Researcher: The target is a bacterial bifunctional deaminase-reductase C-terminal domain-containing protein from Faecalibaculum: MPVRKARLFTAVSLDGCLLDEMDWLPDTRGQSFLFDTHVWEKLEPGLDANGQITVLSPRPVRHSTGVQFDTRDAAECLRALKDQEGKTIWICAGPKTIHKLMKADLIDEYELVVVPELRGSQVRLFKAGIPSMPLTLKRVSESDGLVCLSYERLR

The starting design is a 66-residue minibinder: MRRRNRTRREERIARAIMSFFLLHPLREAKEKGGEEGRREYREYAAQLREAYPGLTEEEIAELVAA

Backbone model:
């Protein structure tokens, strides 16, 4: 049985900085998602929860149709999701959650949208302290000066 | 419900990001190929056209190929 893949989807400046204004993902129809609380709060109320959505939450929250709140550590939660049958899990989360998932080596695919900007801020999307992890380039796409880099984790 | 107005640049960025996200399953299905890949492609394309009623199959194919 194939293990579900985890796919990071995020935007970043050319110099690696967080682009927090990327809070306008519009449509989750038919897809499986893992959000942290920060990104989830930004997407409400513009997010239609018609897929399977899991939200990392610091405290218990009652589930609703299509949305589960999970109080486990990010790595434990994602491992459990990957043990289920289902579609690829899209990860939409901030730097702290991304760091935890990268450190656990749980991310299989990296979909990075590079915005044509040198931001120069101290808030990095990818934090230091992770072992070197080789990747394989799958695709490069361009639209309106943005570049989407699609990488796969080389295991 | 009142998000701040996006600048023209922010709107272009949002549209590009949205296109990458929405096109990914189409590109994956196309690369998979076979009957399963073709079925998946049509399903995702139908979902995309439902969300954007003015979008044609030809336009989708061009976006996927880009």
């Amino acid at each position: 049985m194939p293990v579900r893949k985890a796919r990071l989807f995020t935007a970043v400046s050319l110099d690696g900085c967080l682009l927090d204004e990327m809070d306008w993902l519009p449509d989750t129809r038919g897809q499986s998602f893992l959000f942290d609380t920060h990104v989830w709060e930004k997407l409400e109320p513009g997010l239609d929860a018609n897929g399977q959505i899991t939200v990392l939450s610091p405290r218990p929250v009652r589930h609703s149709t299509g949305v589960q709140f999970d109080t486990r550590d990010a790595a434990e939660c994602l491992r459990a999701l990957k043990d289920q049958e289902g579609k690829t899990i899209w990860i939409c989360a901030g730097p702290k959650t991304i760091h935890k998932l990268m450190k656990a080596d749980l991310i299989d695919e990296y979909e990075l949208v590079v915005v044509p900007e040198l931001r120069g801020s101290q808030v990095r999307l990818f934090k230091a302290g992770i072992p070197s992890m080789p990747l394989t380039l799958k695709r490069v796409s361009e639209s309106d000066g943005l570049v989407c880099l699609s990488y796969e984790r080389l295991r | 419900m009142r998000r701040r107005n996006r600048t023209r640049r922010e709107e272009r960025i949002a549209r590009a990001i949205m296109s990458f996200f929405l096109l990914h399953p189409l590109r994956e299905a196309k690369e998979k190929g076979g009957e399963e890949g073709r079925r998946e492609y049509r399903e995702y394309a139908a979902q995309l056209r439902e969300a954007y009623p003015g979008l044609t199959e030809e336009e989708i194919a061009e976006l996927v190929a880009a």

How does it sit on the target?

Modeller: Its two main helices find no reliable placement. All structures and binding effects discussed here are computed predictions, not experimental measurements. Each variant is compared with its parent, the best design so far.

Researcher: What do binder mutations R6W, F21M and H24N do together?

Modeller: Predicted binding is about the same, so the parent stays. A pose does emerge: Trp6 in the binder's opening loop lies against target Trp24. On the first helix, Met21 meets target Phe9, Pro26, Phe33 and Trp90, and Asn24 hydrogen-bonds to target Glu111. Why these contacts bring no gain is unclear.

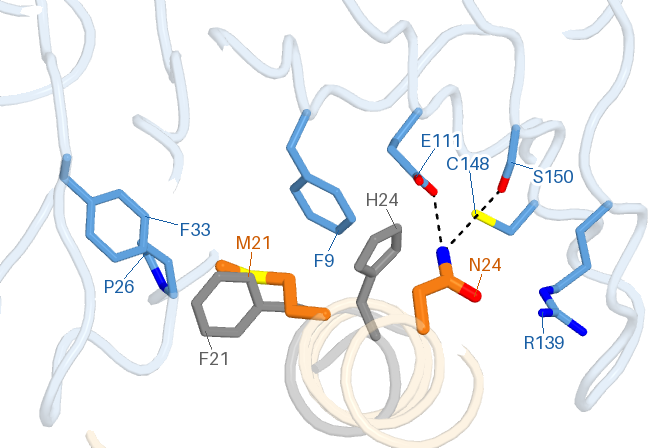
F21M and H24N (old side chains gray, new orange) near target Phe9, Pro26, Phe33 and Glu111 (blue). The close-ups each come from a single predicted structure, whose polar contacts are dashed; the discussion ignores those that don't recur across predictions.

Researcher: And R6Y, R27N and Y44I?

Modeller: Predicted binding is weaker. The mutations span the loop and both helices, and without a dependable pose none can be singled out.

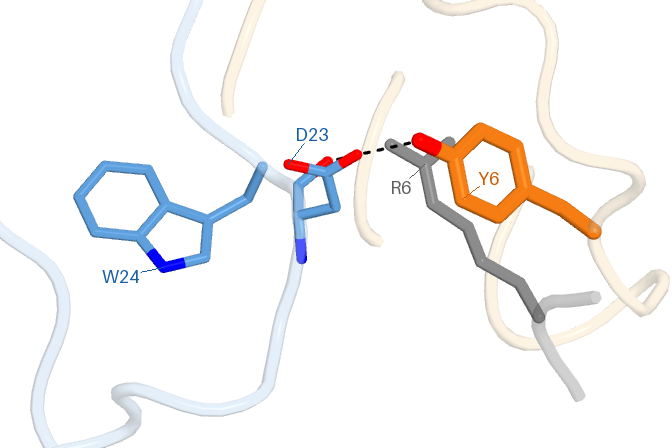
R6Y near target Asp23 and Trp24.

Researcher: What about E11D?

Modeller: It leaves predicted binding essentially unchanged. This first-helix side chain shortens but keeps its charge, and the binder's placement remains uncertain.

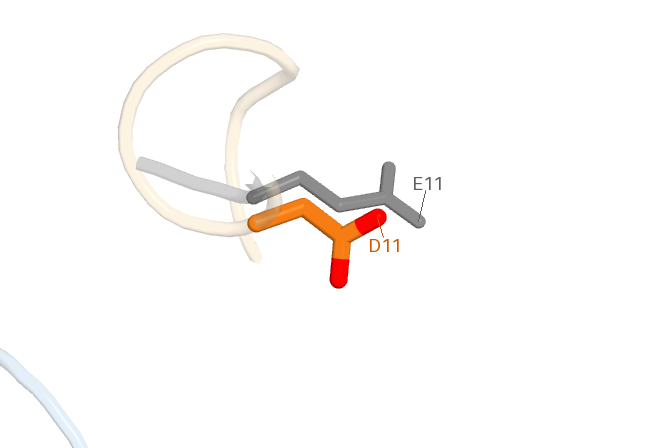
E11D, with no target residue close enough to draw.

Researcher: R4Q, in the opening loop?

Modeller: Predicted binding holds level. Removing this positive charge still leaves the pose unresolved.

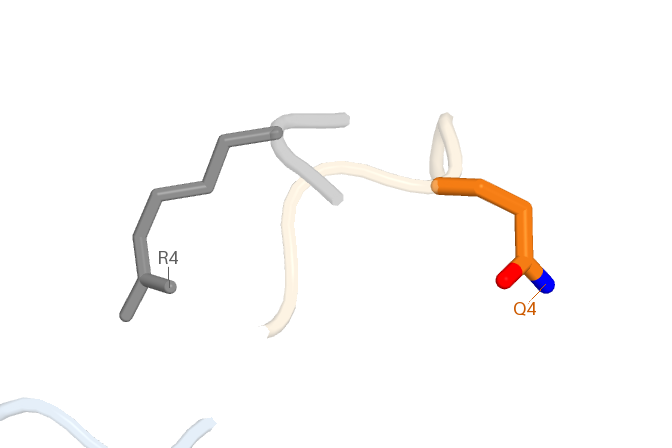
R4Q, with the old binder laid onto the new pose and no target residue nearby.

Researcher: How about R4H, S19E and E31T?

Modeller: Together they make predicted binding weaker. Charges change in the loop and first helix, but there is no trustworthy pose to explain the loss.

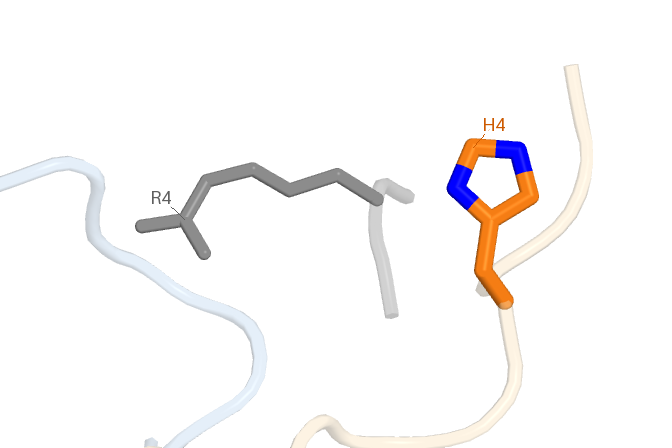
R4H, with the old binder overlaid on the new pose and no target residue nearby.

Researcher: What does F21M do alone?

Modeller: Predicted binding is stronger, and this becomes the parent. The binder now has a defined pose, with Met21 among target Phe9, Leu25, Pro26, Phe33 and Trp90. Flexible methionine may fit this hydrophobic pocket better than a rigid ring. Its earlier companions, R6W and H24N, apparently masked the benefit between them.

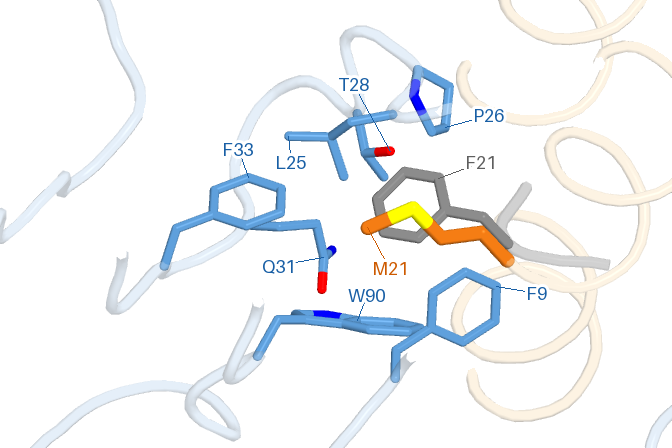
F21M among target Phe9, Leu25, Pro26, Phe33 and Trp90.

Researcher: And adding H24N?

Modeller: There is little change in predicted binding, so it is not kept. Binder His24 rests against target Arg7, Trp90 and Glu111, hydrogen-bonding to the last, whereas Asn24 only grazes Glu111 and its surroundings. The pose shifts: binder Pro25 gains packing with target Trp90, while binder Tyr44 loses its hydrogen bond to target Gln31. Such exchanges may cancel out.

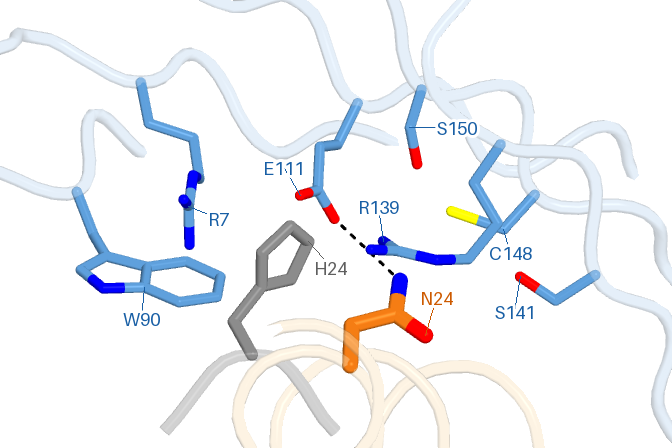
H24N near target Arg7, Trp90, Glu111 and Arg139.

Researcher: What about H24N with P25L and E31A?

Modeller: Predicted binding is far stronger, and all three enter the parent. Asn24 now hydrogen-bonds to both target Arg7 and Glu111 and lies against Trp90. Binder Leu25 packs against target Gln31 and Trp90, which proline only brushed. Position 31 has no lasting contact before or after.

Leucine offers more hydrophobic surface and restores a backbone hydrogen-bond donor to the helix, which might help position Asn24. H24N alone was insufficient, but the credit cannot be divided further.

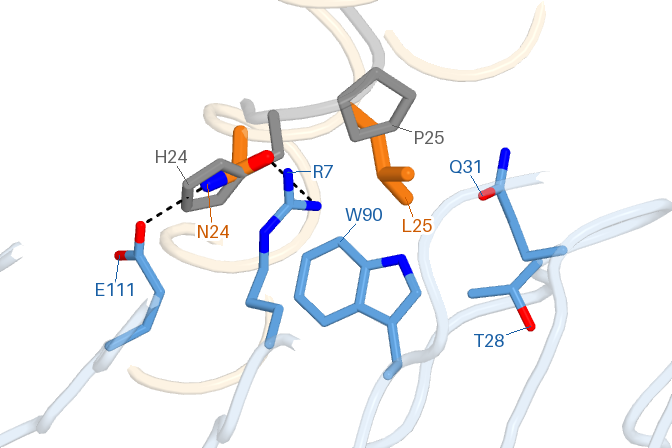
H24N and P25L beside target Arg7, Gln31, Trp90 and Glu111.

Researcher: How does R3N fare?

Modeller: Predicted binding is much the same, and the parent stands. In the binder's loop, Arg3 only skims target Asp23 and Asn3 has no stable partner, so little seems at stake.

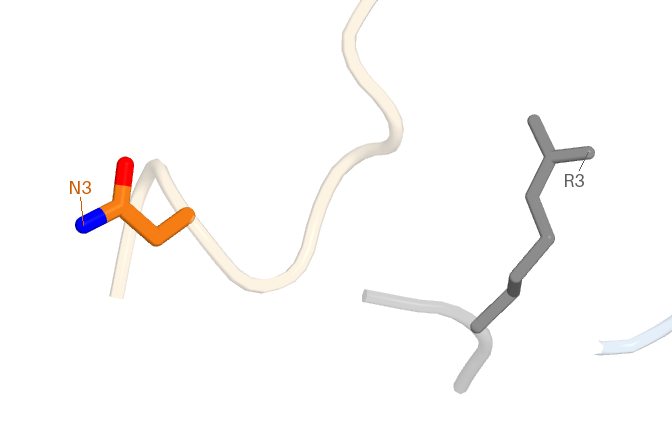
R3N, with the old binder superimposed on the new pose and no target residue nearby.

Researcher: L22Y, on the first helix?

Modeller: That gives weaker predicted binding. Leu22 rests on target Pro26, whereas tyrosine contacts and hydrogen-bonds to target Asp27. Binder Met21 also loses target Leu25, and binder Glu40 loses its salt bridge to target Lys87. The new polar contact apparently cannot repay those losses.

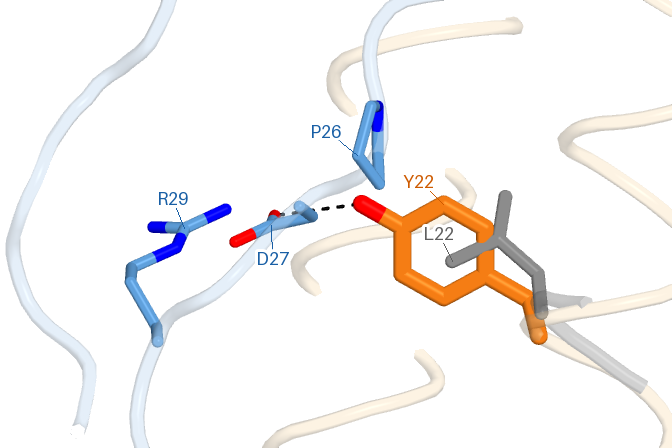
L22Y near target Pro26, Asp27 and Arg29.

Researcher: What happens with I17F?

Modeller: Binding is predicted to be weaker. Ile17, on the first helix, sits against target Phe9, Trp24 and Val113. The ring gives up Trp24 and reaches target Thr10, Ala11 and Leu25, while binder Met21 loses that same leucine. The extra bulk may crowd a neighbour one helical turn away.

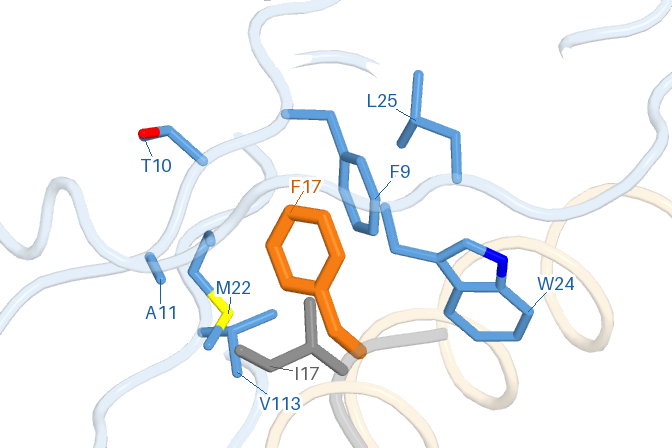
I17F among target Phe9, Ala11, Trp24, Leu25 and Val113.

Researcher: And L22F?

Modeller: Predicted binding comes out weaker. Phenylalanine gives up leucine's packing against target Pro26 and scarcely reaches target Asp27. Binder Met18 and Met21 lose target Trp24 and Leu25, respectively. Both aromatic replacements lose the proline contact, suggesting that ring shape is the difficulty, with or without a hydroxyl.

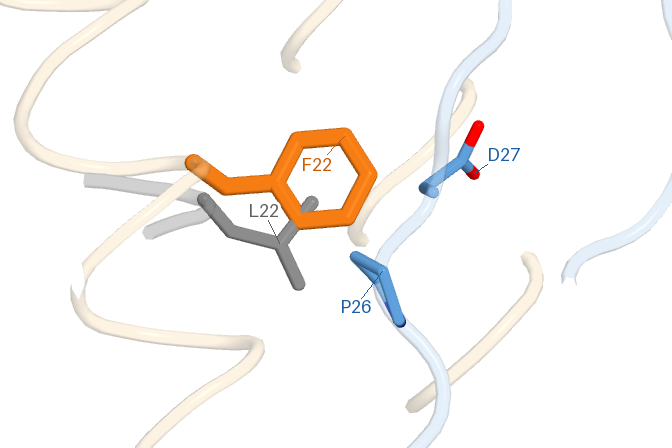
L22F beside target Pro26 and Asp27.

Researcher: What does E28V do?

Modeller: It makes predicted binding far weaker. Glu28, on the first helix, forms a salt bridge with target Arg7, while uncharged valine finds no steady partner. Losing that charge pair is the likely cause, though binder Arg9 also loses its hydrogen bond to the backbone of target Pro116, and binder Met18 leaves target Trp24.

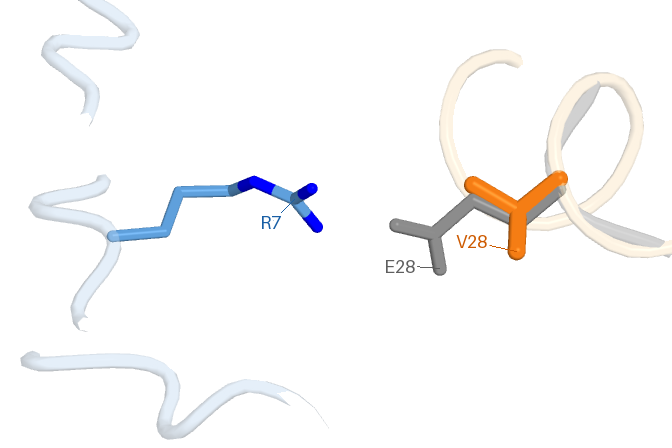
E28V near target Arg7.

Researcher: And next door, R27Y?

Modeller: The prediction is weaker binding. Arg27 lies against target Arg139 despite their like charges, and tyrosine keeps that packing without the repulsion. The local contacts therefore don't explain the result, although the salt bridge from binder Glu40 to target Lys87 disappears elsewhere.

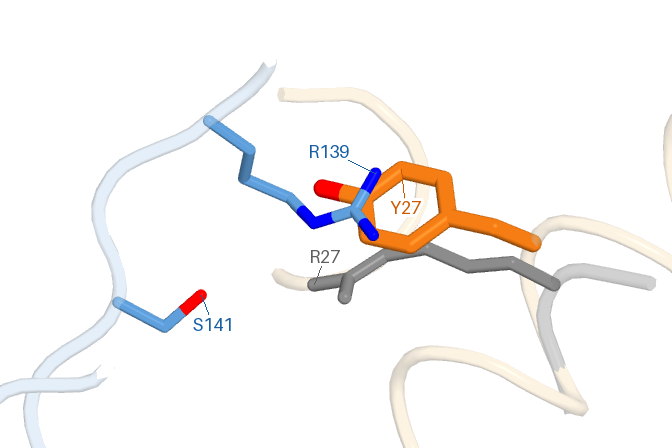
R27Y beside target Arg139 and Ser141.

Researcher: How about S19Q?

Modeller: Predicted binding is weaker. Ser19, on the first helix, hardly meets target Ser143, while glutamine hydrogen-bonds to it. However, binder Arg12, Phe20 and Met21 lose packing with target Asp144, Phe9 and Leu25, respectively. Accommodating the longer side chain may nudge the helix out of place.

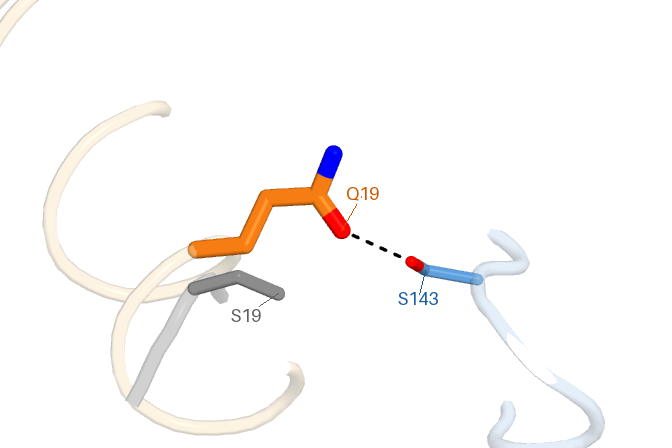
S19Q beside target Ser143.

Researcher: What about L25Q in the binder?

Modeller: Far weaker binding is predicted. Glutamine retains leucine's contact with target Trp90 but loses target Gln31. A polar amide is costly to bury without hydrogen-bond partners, so this position probably needs a hydrophobic side chain.

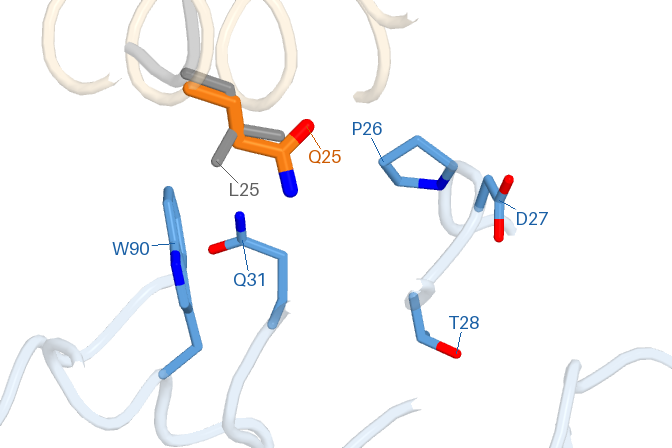
L25Q near target Pro26, Gln31 and Trp90.

Researcher: M1E, R12W and Q47M together?

Modeller: Predicted binding is much weaker. Glu1 loses methionine's faint touch on target Pro45. Trp12 packs against target Pro116, Asp144 and Leu146 but lacks arginine's hydrogen bond to the Asp144 backbone. On the second helix, Met47 loses glutamine's packing and hydrogen bond to the backbone of target Asp27. Those two bonds may matter, but no single mutation can be blamed.

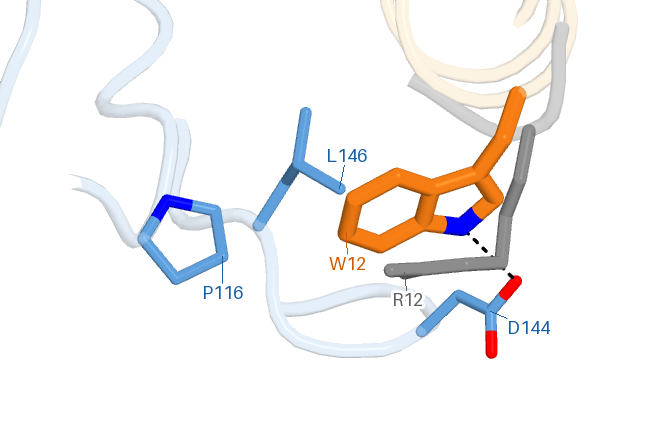
R12W beside target Pro116, Asp144 and Leu146.

Researcher: What does R4E do?

Modeller: Predicted binding barely moves, so the parent is retained. Binder Arg4 forms a salt bridge with target Glu21, and Glu4 makes no lasting contact. A charge pair on a presumably mobile loop seems to contribute little.

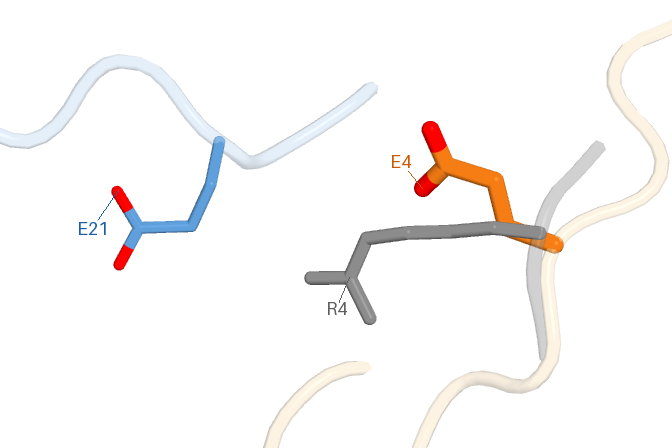
R4E near target Glu21.

Researcher: And E28D?

Modeller: Predicted binding is stronger, and the mutation is kept. Aspartate preserves the salt bridge to target Arg7 with a shorter side chain. Binder Asn24 gains packing against that arginine, and binder Arg6 against target Asp23, while binder Glu10 no longer sits near like-charged target Glu21. Given the valine result, the charge appears important, and the shorter reach may allow a snugger fit.

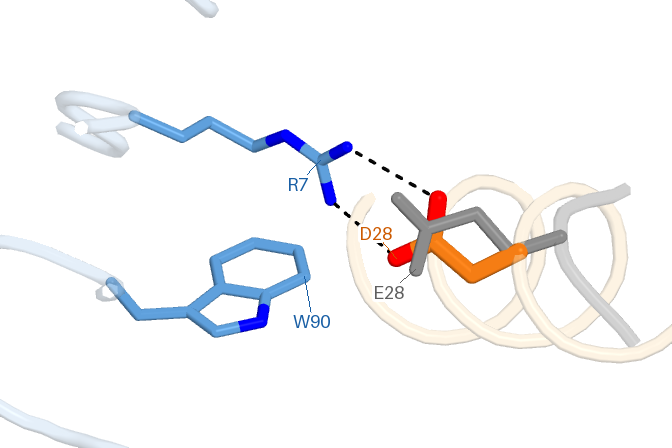
E28D near target Arg7 and Trp90.

Researcher: Which design is best overall?

Modeller: The one carrying F21M, H24N, P25L, E28D and E31A, with a confidently modelled interface and far stronger predicted binding than the start: MRRRNRTRREERIARAIMSFMLLNLLRDAKAKGGEEGRREYREYAAQLREAYPGLTEEEIAELVAA

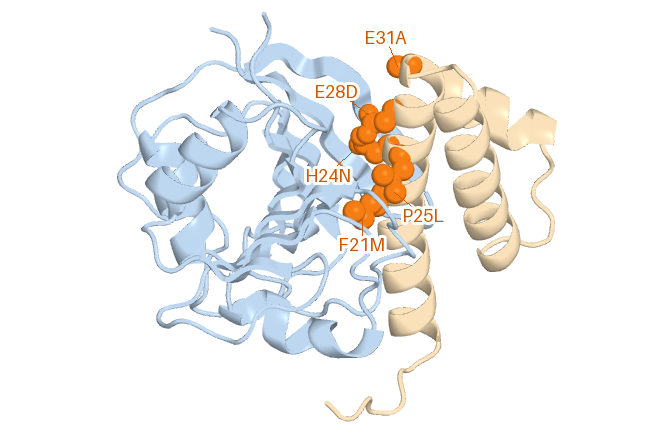
The final complex, target pale blue and binder pale orange, with side chains that differ from the start as orange spheres.

Researcher: What does this target want from a binder?

Modeller: The predictions favor a first helix with a closely fitted hydrophobic face. Binder Ile17 and flexible Met21 cover the patch around target Phe9 and Trp24, binder Leu22 meets target Pro26, and binder Leu25 meets target Gln31 and Trp90. Binder Ile13 and Phe20 extend this face to target Leu146, though neither is varied here.

Beside that face, they favor compact polar partners: Asn24 bridging target Arg7 and Glu111, in company with binder Leu25, and an acid at 28, preferably aspartate, for target Arg7. Binder Arg12 and Gln47 hydrogen-bond to the target's backbone and seem worth keeping, as does Arg27, while loop positions 3 and 4 look tolerant.

They argue against aromatic rings at 17, 21 and 22, glutamine at 19 or 25, tyrosine at 27, and losing the charge at 28. An added hydrogen bond is not favored when it comes at the expense of the hydrophobic packing.